Designing a minibinder against a Helicobacter pylori GmrSD domain protein

A surface that mixes aromatic and aliphatic side chains with charged ones poses a chemical problem: a binder must cover the greasy groups without stranding polar groups away from water. Such was this largely helical site on the GmrSD restriction endonucleases C-terminal domain-containing protein of Helicobacter pylori. All structures and binding changes described here were computed predictions, not laboratory observations.

The target sequence: MGLADLKKLIPGKQFSQEKEHIIPINLLELDNEIEIQKLGFEDKKDLRAYIYTYGNLISLEKPLNSKGKDKDLYGKDEIYKSSEIPFNRCFDTKNFNKKALVKRNEEMEKWLINTFFKDFAAH

The starting binder, 67 residues in three helices: SALEELERLRAALKKKAVEVKRAIANGASKEEIERLKREGLEILRKIRKLLKYVPPEDAERIVRELA

Folding the sequences together gives this model.
């Protein structure tokens, strides 16, 4: 899963967590070509190729996930900074874009495989 | 189809996880464990590359199951 989910090493914490899209899905539904291009995607087709990959997911407490749905990255930055999950508070949310998403996919793959035995076997 | 291939790859990844668990229980070498991990990584990367070819609901389901 996302890096925040895999931080099960946070002592004494049990999170009611949901998967949150960092780049909001509603960009596919709106006429926001300029916004999409500012994020580094050529168009909606390009965005669609990446937006549902695990690099666009972060694990977030359920109440915060409800607050942050559909917010732009500036609004999400405020939400993530209030999370009890340290990774979320340190996430560079305002600068998240296509390049960062691609890199996150690669890093999450390496992390998932290194913990492969514990997390995947439970599925 | 892309969805059929994704489902096959997801099953293969689950099988790989079982293989790794069994290998550890049987005292497999560090090198054998790393080989199995590399094979799992290859499967995972194939899954990621196919996500754009399936309907959103299927992509989300598969990604959530990996998580």
């Amino acid at each position: 899963m996302g890096l925040a989910d895999l931080k099960k090493l946070i002592p004494g914490k049990q999170f009611s967590q949901e998967k949150e899209h960092i780049i909001p899905i509603n960009l596919l539904e709106l006429d926001n070509e300029i916004e999409i291009q500012k994020l580094g995607f050529e168009d909606k087709k390009d965005l669609r190729a990446y937006i549902y990959t695990y690099g666009n997911l972060i694990s977030l407490e359920k109440p915060l996930n409800s607050k942050g749905k559909d917010k732009d990255l500036y609004g999400k930055d405020e939400i993530y900074k209030s999370s009890e999950i340290p990774f979320n508070r340190c996430f560079d949310t305002k600068n998240f874009n296509k390049k960062a998403l691609v890199k996150r996919n690669e890093e999450m793959e390496k992390w998932l495989i290194n913990t492969f035995f514990k997390d995947f076997a439970a599925h | 189809s892309a969805l059929e291939e994704l489902e096959r790859l997801r099953a293969a990844l689950k099988k790989k996880a079982v293989e790794v668990k069994r290998a550890i229980a049987n005292g497999a070498s560090k090198e054998e464990i790393e080989r199995l991990k590399r094979e799992g990584l290859e499967i995972l990367r194939k899954i990621r590359k196919l996500l754009k070819y399936v309907p959103p609901e299927d992509a989300e389901r598969i990604v959530r199951e990996l998580a």

Each variant was built on the best design so far, called the reference, and compared with it. Swaps always name binder residues.

The first variant was I24F+L44Y. Binder I24, in helix 1, had no steady partner, while L44, in helix 2, lay against target Y54, E109, L112 and I113. Given these swaps, the variant was expected to fall short of the reference in binding. No reliable bound arrangement emerged. Tyrosine may have been too bulky or polar for the leucine's place, but its effect could not be separated from that of I24F.

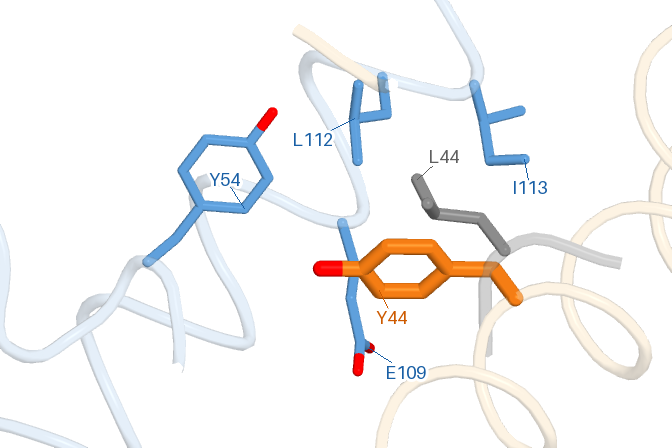
L44Y beside target Y54, E109, L112 and I113, with the old side chain gray, the new one orange and target residues blue. The close-ups each come from a single predicted structure, whose polar contacts are dashed; the text counts only contacts that most of the models share.

Next came I24L alone, at the same helix 1 position that lacked a steady contact. Bearing this swap, the binder was predicted to bind far more strongly, and it became the reference. The leucine made no steady contact either, so contacts did not explain the gain. Leucine generally suits a helix better than isoleucine, which branches next to the backbone, and it may have steadied the binder's fold.

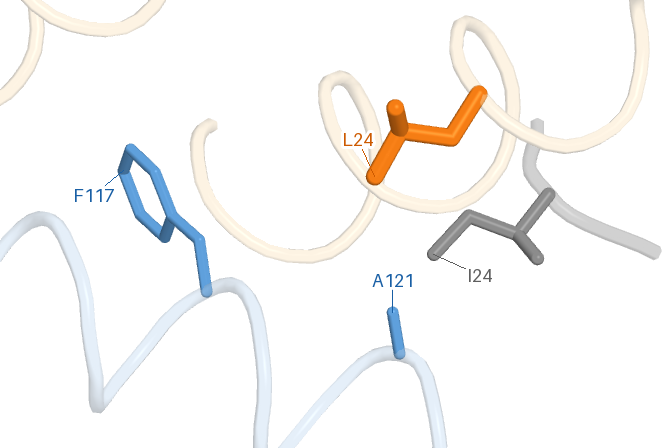
I24L, with target F117 and A121.

In K16E+R45V, the helix 1 lysine had only grazed target F117, whereas the helix 2 arginine had formed a salt bridge with target E109. The computed effect was a far looser hold. The variant could not be placed on the target with confidence. Valine cannot pair with a carboxylate, and both swaps made the binder more negative, so lost electrostatic attraction was a plausible cause, though neither was tested alone.

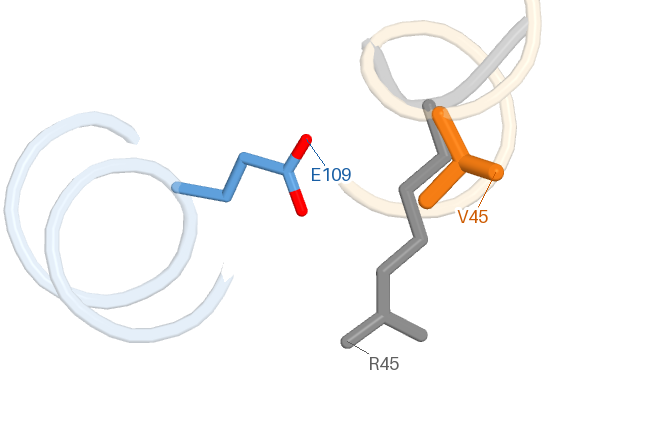
R45V and target E109, with the variant laid onto the earlier design's pose.

L24I+L41A restored isoleucine at binder position 24, where leucine had no steady partner, and shortened a helix 2 leucine that rested on target E109 and I113. For predicted binding, the pair was very harmful. No convincing complex formed. Undoing I24L could have accounted for the loss by itself, so the cost of the small alanine remained unknown.

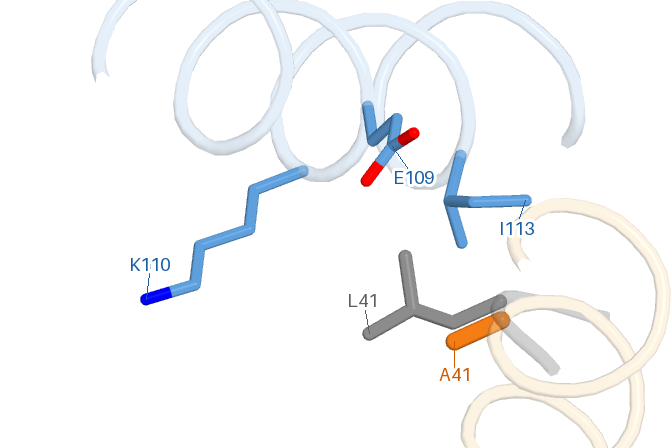
L41A, superimposed on the earlier pose, with target E109, K110 and I113.

K21V+L51Y replaced a helix 1 lysine that touched target A121 and a helix 2 leucine that touched target T53. Judged against the reference, these swaps conferred greatly diminished binding in the model. The binding geometry was left uncertain. Valine might have weakened helix 1, or the tyrosine ring might have crowded the target surface.

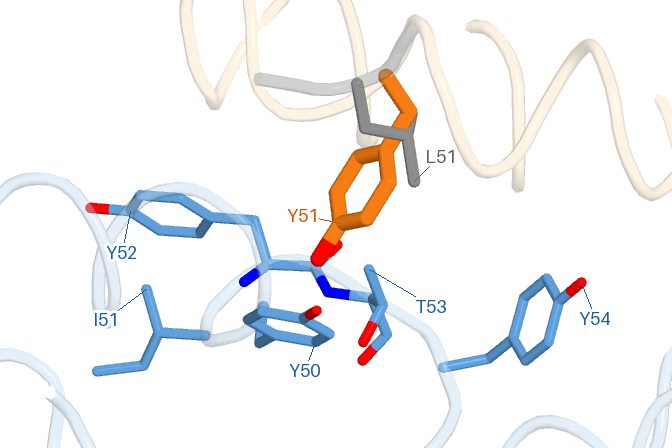
L51Y, overlaid on the earlier pose, with target Y50, I51, Y52, T53 and Y54.

V63T altered helix 3, where the valine sat against target T53, Y54 and L57. With threonine present, the hold was predicted to tighten, and V63T joined I24L in the reference. The threonine kept target T53 and Y54 but no longer reached L57, and binder A17 lost contact with target F120. The contacts thus offered no clear reason for the gain. Threonine has nearly the shape of valine with a hydroxyl replacing a methyl, which perhaps suited these partly polar neighbours.

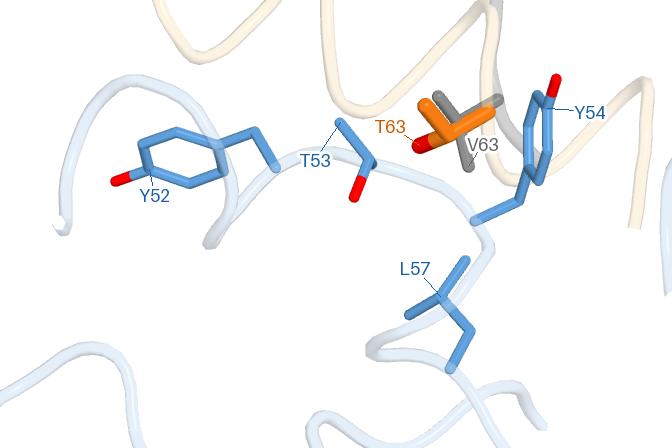
V63T among target Y52, T53, Y54 and L57.

L41M changed a helix 2 leucine that, in this reference, leaned on target I113. Given methionine there, the variant was expected to fall far short of the reference in binding. Yet the longer side chain reached target E109 and K110 as well as I113. Touching more residues need not mean fitting better: the cost of ordering a flexible methionine, or the loss of leucine's branched shape, may have outweighed the added reach.

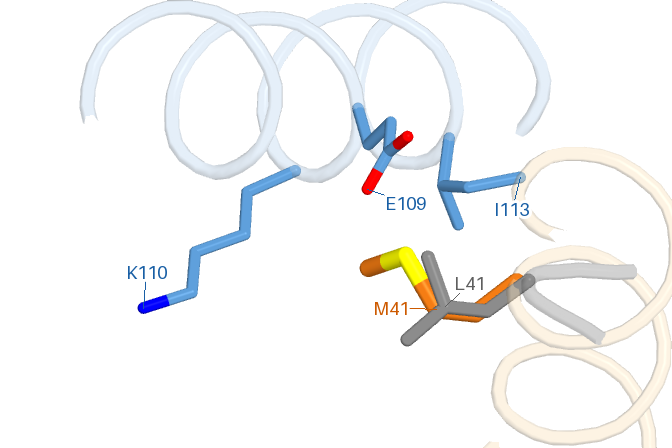
L41M beside target E109, K110 and I113.

In L24V+L44F, binder L24 still had no steady partner, and binder L44 nestled against target Y54, E109 and L112. Bearing both swaps, the binder was modelled as binding far less strongly. It found no dependable position on the target. Valine brought branching next to the backbone back to position 24, and phenylalanine added bulk at the interface, so either could have been responsible.

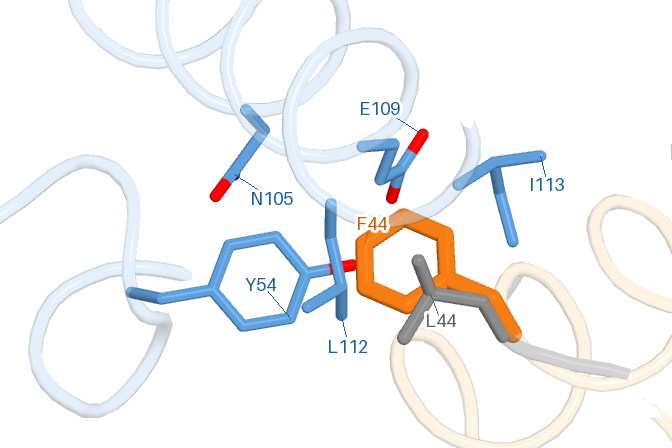
L44F, placed on the earlier pose, with target Y54, N105, E109, L112 and I113.

L44F was then tried alone, replacing the same leucine against target Y54, E109 and L112. The predicted result was a much looser hold. Again there was no trustworthy complex, so this swap sufficed for a large loss without L24V. Since both side chains are hydrophobic, the likelier problem was shape, with a rigid ring fitting poorly among the neighbours it had in this reference.

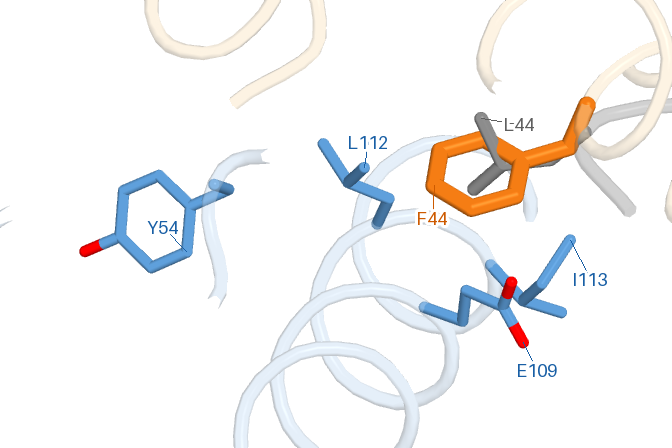
L44F with target Y54, E109, L112 and I113.

K37V+R48H exchanged two basic residues of helix 2. Binder K37 had lain along target I113 and hydrogen bonded to target N114. Binder R48 had stretched across target T53, Y54, N105 and E109, forming a salt bridge with the glutamate. For binding, the combination was computed to be very harmful. No bound structure could be assigned reliably. Valine has no side-chain hydrogen bond donor, and histidine is shorter than arginine and mostly neutral, so both polar links were probably lost, in unknown shares of the damage.

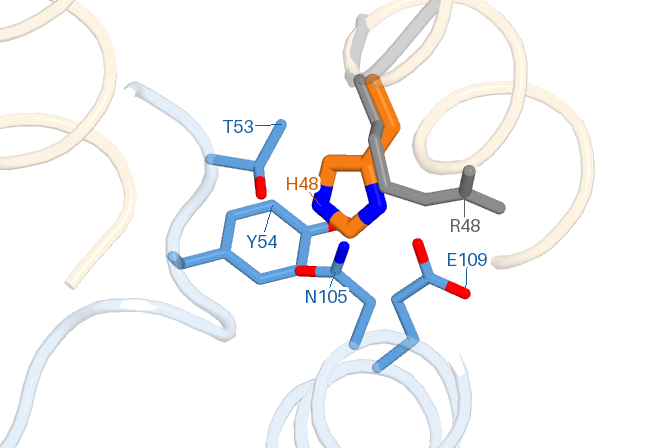
R48H, laid onto the earlier pose, with target T53, Y54, N105 and E109.

L13Q replaced a helix 1 leucine that had touched target F116 and F120 at the start but had no steady contact in the current reference. Judged against that reference, it conferred much weaker predicted binding. The binder's placement became uncertain, and no lost contact explained why. A polar amide may have disturbed the packing of the binder's own helices or sat poorly near the target's hydrophobic side chains.

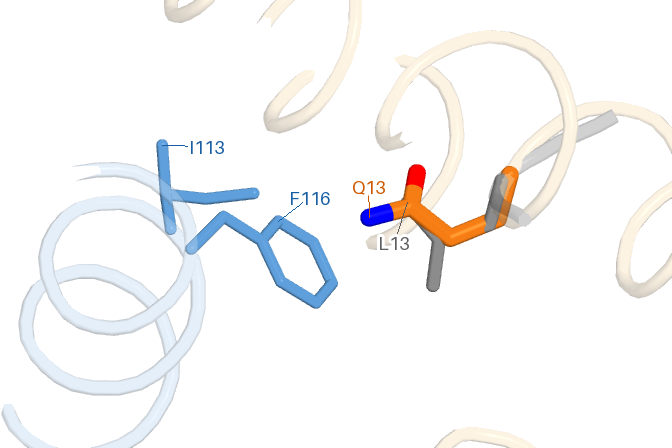
L13Q, superimposed on the earlier pose, with target I113 and F116.

A17R+V20S also fell in helix 1, where the alanine just brushed target F116 and the valine had no steady partner. Provided both swaps were present, the hold was expected to tighten, and the pair was carried into the reference. Binder R17 now rested on target F116, and binder S20 on F116 and F117. Elsewhere, binder L13, L36 and L41 gained contacts with target F116, F117 and K110, respectively. Arginine can lie along an aromatic ring, and the smaller serine may have let the helices settle closer, but neither swap could be credited alone.

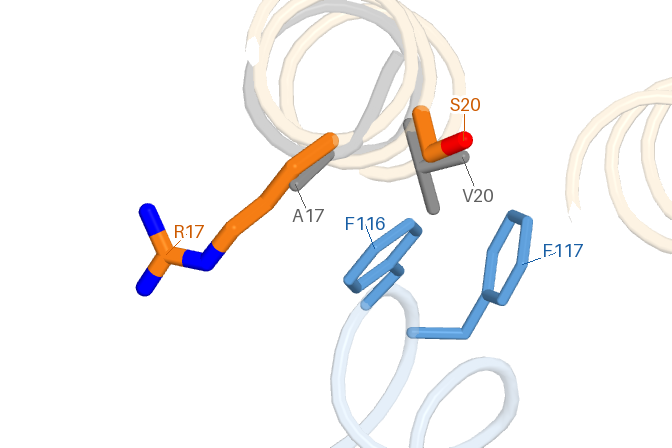
A17R+V20S beside target F116 and F117.

E60L changed a helix 3 glutamate that hydrogen bonded to target H21 and lay against target Y52. Given this swap, the variant was expected to bind far less well than the reference. It had no well-defined bound arrangement. Leucine could in principle cover a tyrosine ring but cannot accept a hydrogen bond, which suggested that the link to histidine mattered.

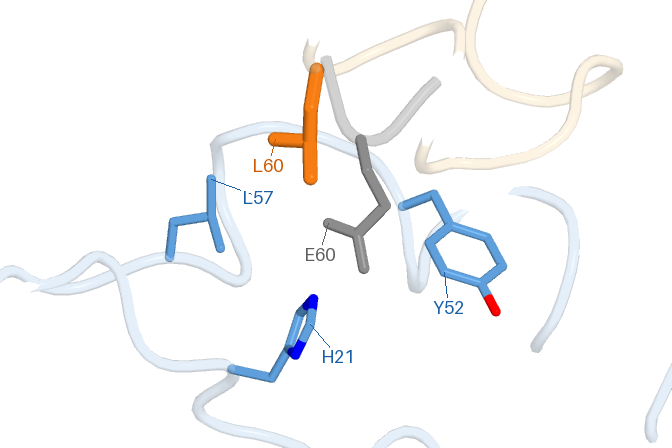
E60L, overlaid on the earlier pose, with target H21, Y52 and L57.

L66Q, near the end of helix 3, replaced a leucine in contact with target Y54. Bearing glutamine there, the binder was predicted to bind much less strongly. No credible complex was obtained. Glutamine is similar in size but costly to take out of water, so the tyrosine ring probably favored a nonpolar cover at this spot.

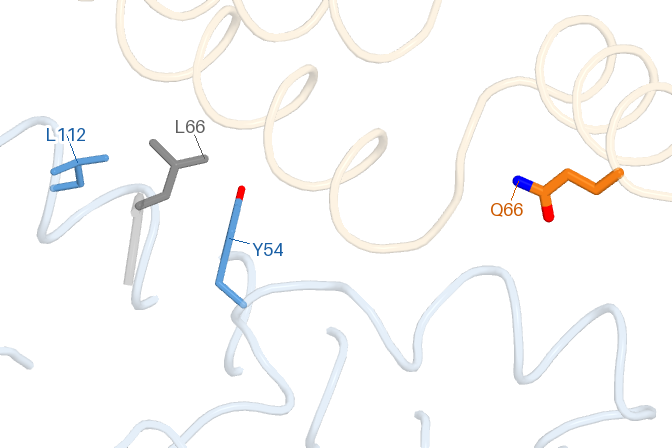
L66Q, placed on the earlier pose, with target Y54 and L112.

E60G removed the side chain that bonded to target H21 and touched target Y52. The modelled effect was a far looser hold. The variant lacked a reliable position on the target. Glycine can also destabilize a helix, but helix-friendly leucine had lost heavily too, so the simplest inference covering both was that the carboxylate was needed.

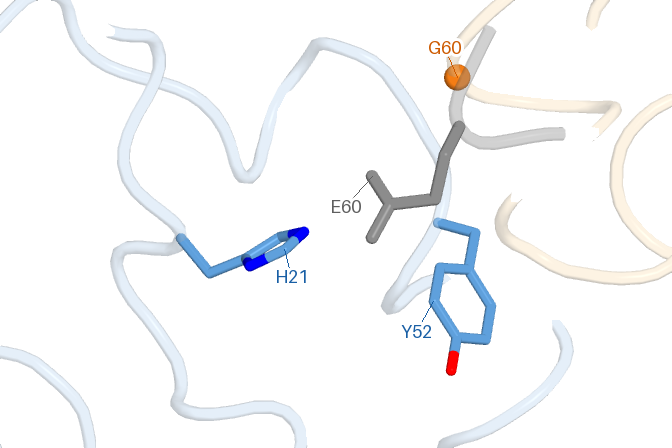
E60G, laid onto the earlier pose, with target H21 and Y52.

G40I+L44F enlarged two residues a turn apart in helix 2. The glycine had scarcely reached target I113, while the leucine lay against target Y54, E109, L112 and I113. For predicted binding, the pair was about inconsequential, and the reference was kept. Binder I40 covered target I113, F116 and F117, and binder F44 retained the leucine's partners while adding target F116. Binder K16 also met target F116, and binder R17 and T63 gained hydrogen bonds to target T115 and the backbone of target Y52, respectively, while binder L41 lost target K110. Phenylalanine, so costly earlier, was therefore tolerated here. G40I may have compensated for it, but A17R+V20S had also arrived in the meantime.

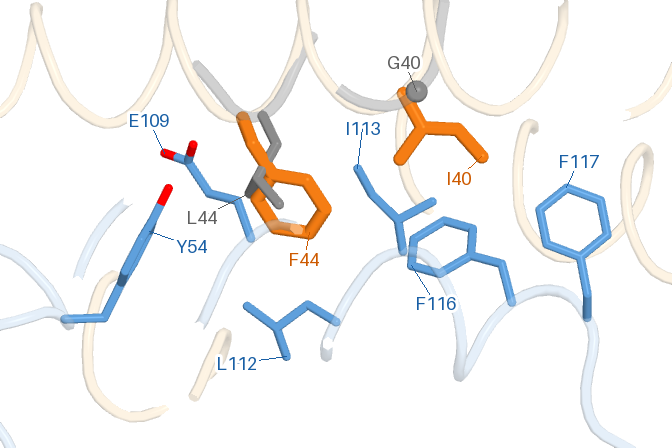
G40I+L44F with target Y54, E109, L112, I113, F116 and F117.

The best design overall carried A17R+V20S+I24L+V63T. It was predicted to bind far better than the start, with a confidently modelled interface.

Its sequence: SALEELERLRAALKKKRVESKRALANGASKEEIERLKREGLEILRKIRKLLKYVPPEDAERITRELA

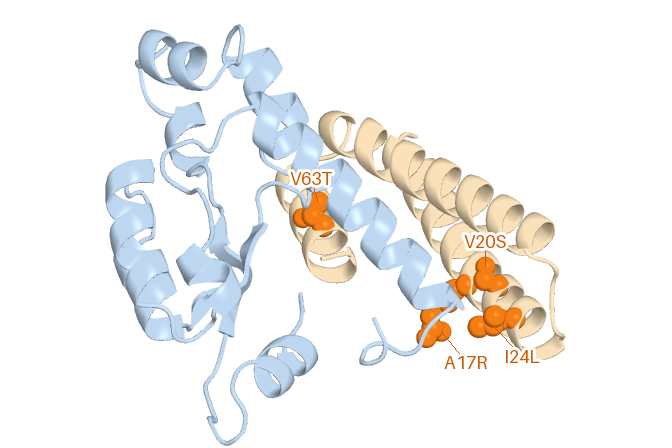
The whole final complex, with the target pale blue, the binder pale orange and side chains that differ from the start as orange spheres.

The predictions favored a binder whose helix 2 set leucines at positions 41 and 44 against target I113 and its neighbours, with binder L44 and L66 covering target Y54. Target F116 was met by binder L13, R17 and S20, the latter two favored as a pair. Target F117 was surrounded by binder S20, L24, I33, L36 and K37 in the final complex. Leucine in place of isoleucine at binder position 24 gave the largest predicted gain, and threonine was preferred to valine at position 63.

Around this packing, the predictions favored matched polar partners: glutamate at binder position 60 for target H21 and, on the weaker evidence of paired swaps, arginines at binder positions 45 and 48 for target E109. They argued against removing those charges, against glutamine at binder positions 13 and 66, and against methionine at 41. An aromatic ring at binder position 44 was at best neutral, and only in altered surroundings, so extra bulk and extra contacts were no guarantee of stronger predicted binding.